Researcher: What is the target?

Modeller: A DUF7668 domain-containing protein from Pseudomonadota, possibly just one domain of it. The site spans a helical stretch rich in acidic residues, several strands, nearby loops and the end of the chain.

Researcher: The target sequence is: MLKYCFHITPVSKDSEKQSLIPTAWRGVLTAIVDSIARGECEKLAEIPGVRPIADSKCREIYKNVEDYGVRLVELPEATWNTSACQWMEGYWEVLVDLFSEEEGASDLALNVRVYEAGLDYSFEVRAIYVP

The starting antibody Fv is: VH: DVQLQESGPSLVKPSQTLSLTCSVTGDTDDIEDWSWIRKFPGNRLEYMGYVLLINITNYNPSLKSRISITRDTSKNQYYLDLNSVTTEDTATYYCANLPKGYWGQGTLVTVSA VL: DIVLTQSPATLSVTPGNSVSLSCRASQSVRRQLHWYQQKSHESPRLLIKAISNRESGIPSRFSGSGSGTDFTLSINSVETEDFGMYFCQQHGRYSRTFGGGTKLEIK

How should I read the results?

Modeller: Structures and outcomes alike are computed, so every verdict rests on prediction rather than experiment. Numbering is sequential along each chain. Antibody residues are marked heavy or light, and unmarked ones are the target's. Each mutant is compared with the working design, the best so far.

Researcher: What do heavy I54R and N55G do in CDR-H2?

Modeller: The modelled interaction gets much weaker. Heavy I54 lies against Q18, Q86, E93 and L95, whereas arginine rests on M88 in a shifted pose. Heavy position 55 only grazes Q86 either way. Losing the isoleucine's fit is a plausible cause, though the changes are not separated.

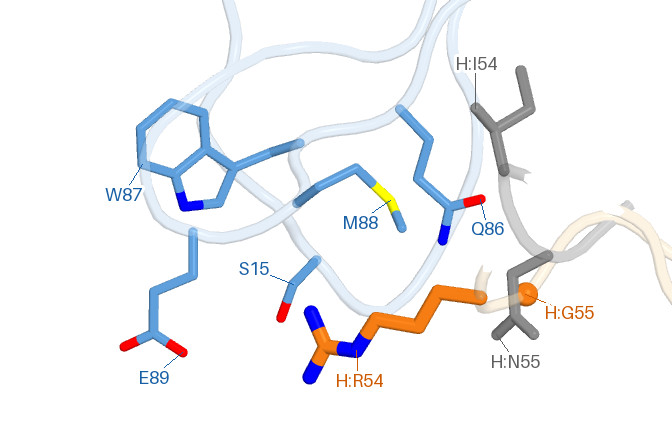
Heavy I54R and N55G near Q86 and M88, with the old binder laid onto the new pose, old side chains gray, new ones orange and target residues blue. Only one of the repeated predictions is pictured each time, with dashes for its possible hydrogen bonds; the text follows the consensus of the predictions, so the two can differ.

Researcher: And heavy I56L with light H91L?

Modeller: Again the modelled interaction is far weaker. Light H91, in CDR-L3, sits against V130 and hydrogen-bonds to its backbone, which a leucine side chain cannot do. Heavy position 56 stays marginal, so the lost bond is the likelier explanation.

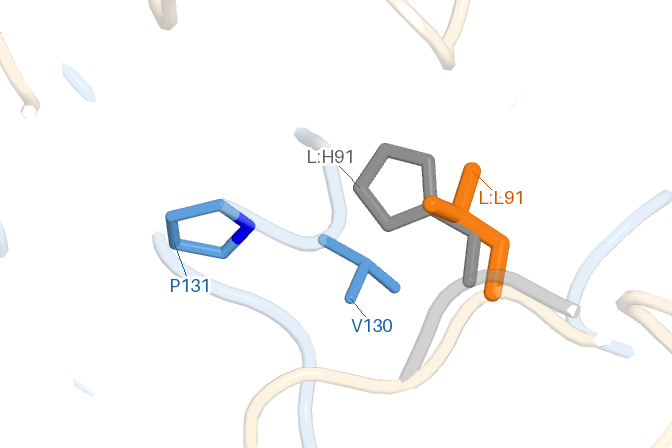
Light H91L beside V130 and P131.

Researcher: What about heavy I54E with light G92Y?

Modeller: They weaken the modelled interaction greatly, and no reliable pose emerges. Glutamate would replace a hydrophobic side chain beside acidic E93, which may be unfavorable.

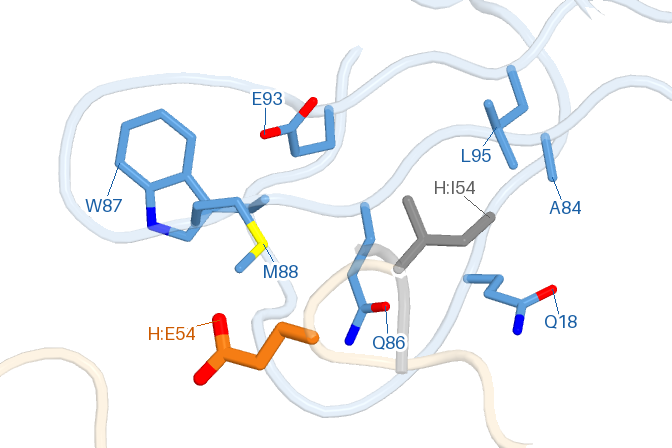
Heavy I54E laid onto the earlier design's pose, near Q86, E93 and L95.

Researcher: And light G92Y alone?

Modeller: The modelled interaction gets weaker, though less so than with heavy I54E added. This CDR-L3 glycine skims D107, V130 and P131, and tyrosine merely brushes E103 and D107. The contacts explain little; perhaps the loop needs glycine's flexibility.

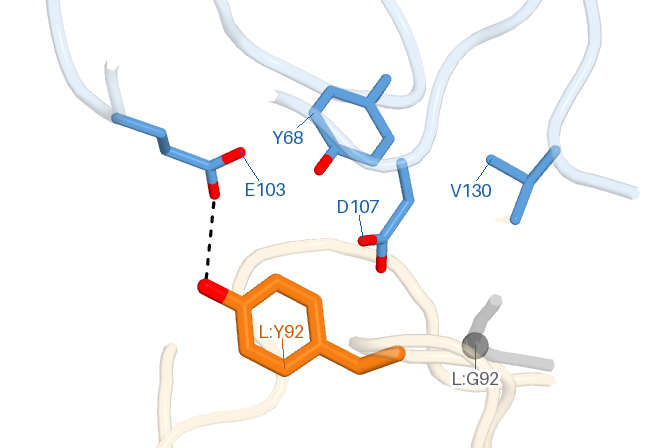
Light G92Y near E103, D107 and V130.

Researcher: How does light N53Q fare in CDR-L2?

Modeller: The modelled interaction is about the same. The longer amide trades a hydrogen bond to D67 for one to K63, so either helix partner seems acceptable. The working design keeps asparagine.

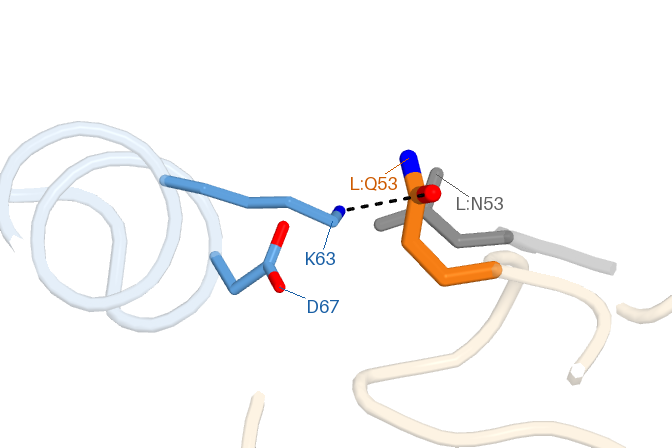
Light N53Q with K63 and D67.

Researcher: Heavy Y50K together with light R30G?

Modeller: That leaves a much weaker modelled interaction. Light R30, in CDR-L1, forms a salt bridge with E103 and a hydrogen bond to the G69 backbone, and glycine loses both. Heavy position 50, in CDR-H2, swaps ring packing on P131 for a bond to its backbone. Either change could contribute.

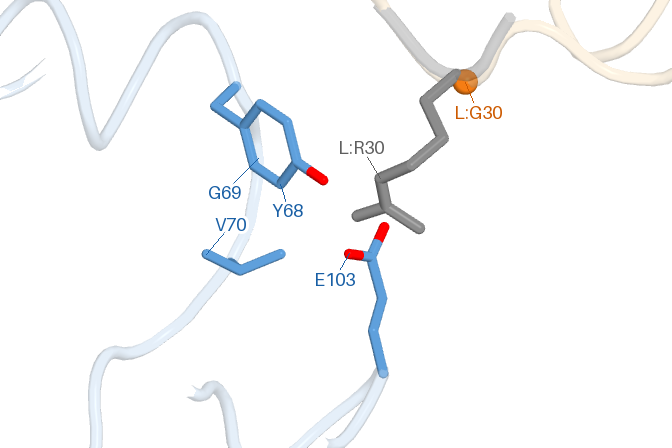
Light R30G near G69 and E103.

Researcher: What happens with light R30F and R93D?

Modeller: The modelled interaction weakens sharply, with no dependable pose. Light R93, in CDR-L3, normally pairs with D97 and bonds to the D107 backbone. Aspartate would put a negative charge among those acids, while phenylalanine cannot pair with E103.

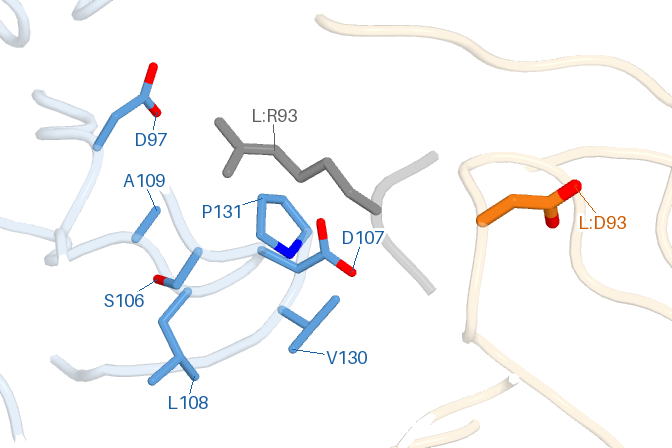
Light R93D laid onto the earlier design's pose, near D97, D107 and P131.

Researcher: And light R30L with R93F?

Modeller: Here too the modelled interaction is far weaker and the pose uncertain. No negative charge is added, which suggests that losing the two arginines is costly in itself.

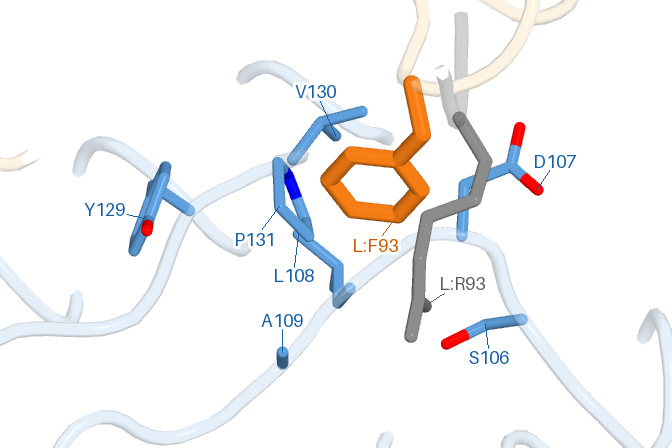
Light R93F laid onto the earlier design's pose, near D107, V130 and P131.

Researcher: What of heavy L53W with light R31D?

Modeller: A much weaker modelled interaction results, without a trustworthy pose. Tryptophan may crowd E93, where heavy L53 rests. Light R31 lies on D67 and Y68 and bonds to the D67 backbone, so aspartate there could be repelled.

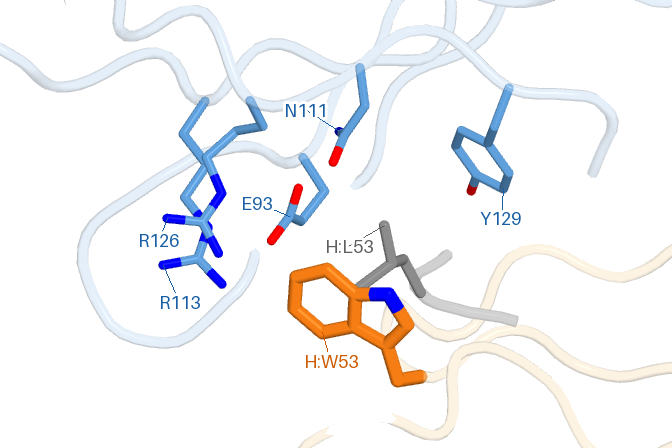
Heavy L53W near E93, N111 and Y129.

Researcher: How about heavy Y50F and light H91Y?

Modeller: The modelled interaction gets plainly weaker. Both new rings keep the old contacts, with P131 and V130 respectively. However, light R93 loses a bond to D107 and light Y94 one to P131, so the cost may be indirect.

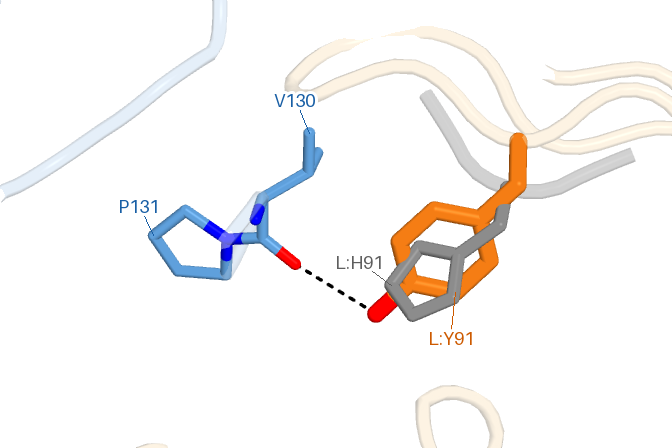
Light H91Y beside V130 and P131.

Researcher: What does light Y94P do?

Modeller: It leaves the modelled interaction essentially unchanged. Proline gives up the tyrosine's packing and backbone bond with P131, so those contacts appear dispensable. The change is not kept.

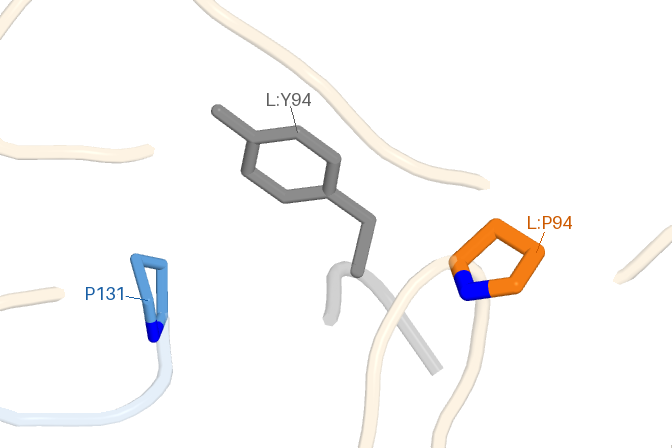
Light Y94P near P131.

Researcher: And heavy D29G with light R31E?

Modeller: The modelled interaction becomes much weaker. In CDR-H1, glycine keeps a backbone bond to R126 but loses the salt bridges to R113 and R126. Light E31 still lies on D67 and Y68, but loses the hydrogen bond and brings acid next to acid. Both changes plausibly spoil the charge match.

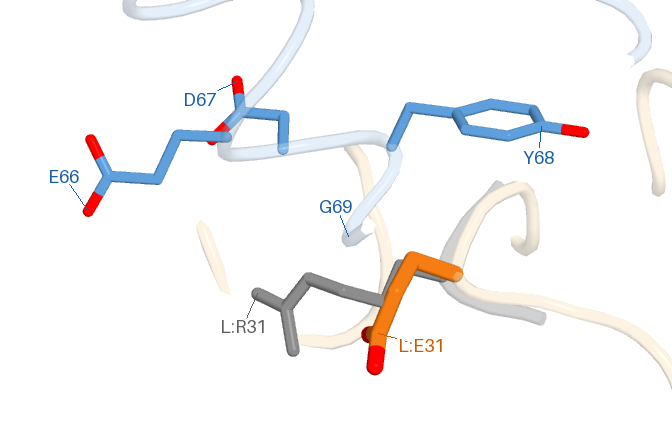
Light R31E beside E66, D67 and Y68.

Researcher: Heavy D29E with heavy L52F?

Modeller: The modelled interaction holds about level. Glutamate preserves both salt bridges, suggesting that charge matters more than length here. Phenylalanine adds L95 and Y129 to the leucine's P131 contact, without evident benefit. The starting sequence remains the working design.

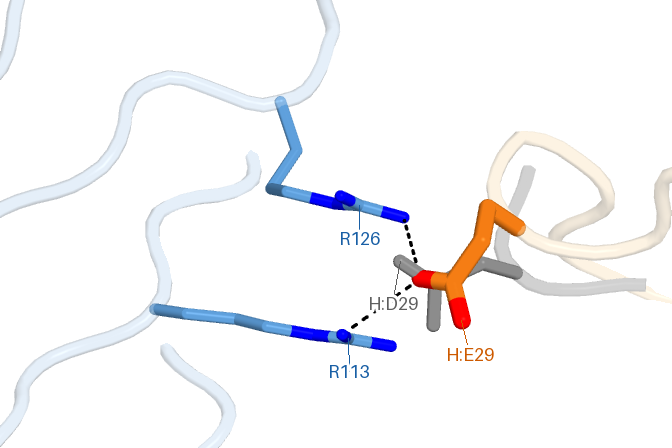
Heavy D29E with R113 and R126.

Researcher: What about heavy I54L with light Q32M?

Modeller: The modelled interaction gets stronger. Leucine keeps the isoleucine's contacts and also reaches A84 and C85 on the strand. In CDR-L1, methionine retains glutamine's contact with Y68 and adds V130. Better hydrophobic packing at either spot could be responsible. Both changes enter the working design.

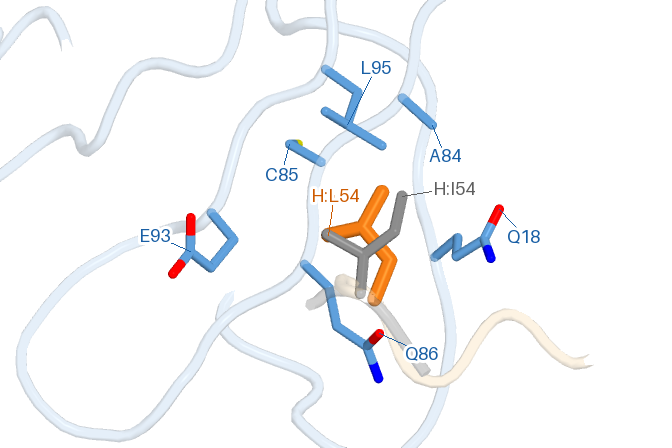
Heavy I54L among Q18, A84, C85, Q86, E93 and L95.

Researcher: On that background, heavy E32L and P99H?

Modeller: They strengthen the modelled interaction. In the working design, heavy E32 of CDR-H1 pairs with R113 and R126 but sits close to like-charged E93; leucine instead packs against Y129. In CDR-H3, heavy P99 has no lasting contact, whereas histidine meets Y129 and P131 and bonds to the V130 backbone. Covering the target's tail and easing repulsion may outweigh the lost salt bridges. Both are carried forward.

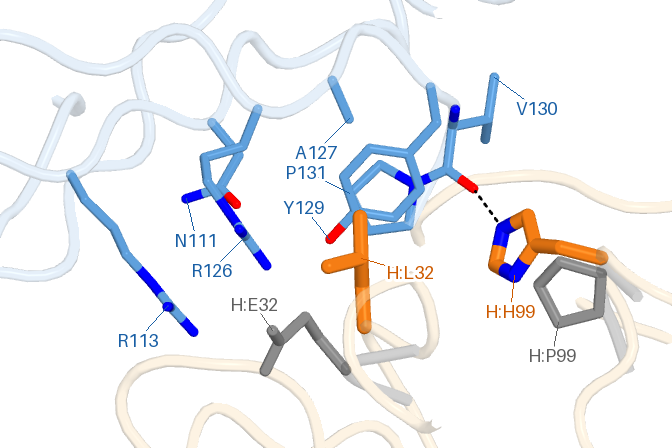
Heavy E32L and P99H near R113, R126, Y129, V130 and P131.

Researcher: And heavy K100Y, also in CDR-H3?

Modeller: The modelled interaction gets stronger with this single change. Lysine forms a salt bridge with E60, while tyrosine hydrogen-bonds to E60 and lays its ring against Y129. Heavy D33 also gains a bond to Y129, although heavy L54 leaves Q18. Serving both E60 and Y129 probably explains the gain, and tyrosine joins the working design.

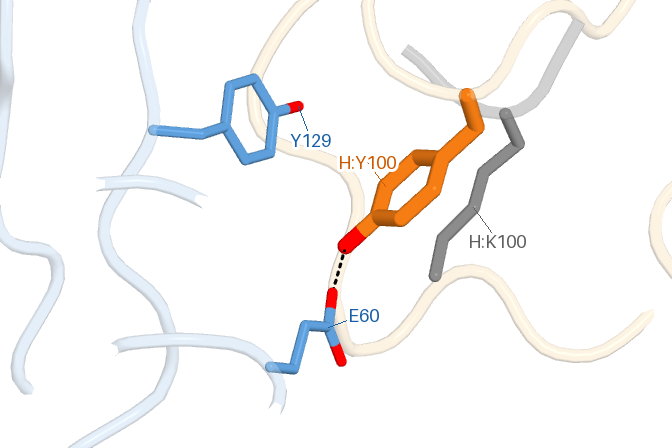
Heavy K100Y with E60 and Y129.

Researcher: What does heavy Y100V do?

Modeller: It makes the modelled interaction weaker. Valine keeps no stable contact, and heavy L32 loses its backbone bond to Y129. A short hydrophobic side chain apparently cannot reach what tyrosine does, so tyrosine stays.

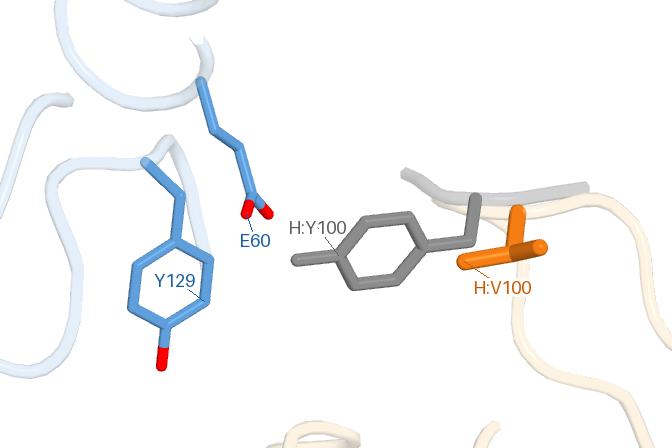
Heavy Y100V near E60 and Y129.

Researcher: Which design comes out best?

Modeller: The one with heavy E32L, I54L, P99H and K100Y plus light Q32M. Its modelled interaction is far stronger than at the start, and its interface is confidently predicted, though real binding is unknown.

Its sequence is: VH: DVQLQESGPSLVKPSQTLSLTCSVTGDTDDILDWSWIRKFPGNRLEYMGYVLLLNITNYNPSLKSRISITRDTSKNQYYLDLNSVTTEDTATYYCANLHYGYWGQGTLVTVSA VL: DIVLTQSPATLSVTPGNSVSLSCRASQSVRRMLHWYQQKSHESPRLLIKAISNRESGIPSRFSGSGSGTDFTLSINSVETEDFGMYFCQQHGRYSRTFGGGTKLEIK

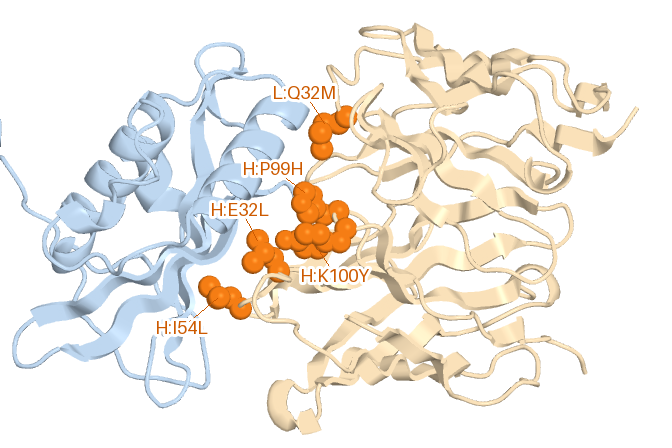
The whole final complex, with the target pale blue, the binder pale orange and side chains that differ from the start as orange spheres.

Researcher: So what does this target want from a binder?

Modeller: The predictions favor enclosing Y129, V130 and P131 with hydrophobic and hydrogen-bonding side chains: heavy L32, H99 and Y100, and light M32 and H91. Heavy Y100, which also reaches E60, is the only gain shown in isolation. They also favor leucine at heavy 54 against the strands, an acid at heavy 29 facing R126, and arginines at light 30, 31 and 93 facing E103, D67 and D97.

They disfavor removing those charges, acids at light 31 or 93, charge at heavy 54, tyrosine at light 92 and valine at heavy 100. Only the last two are tested alone, so the other warnings are less certain.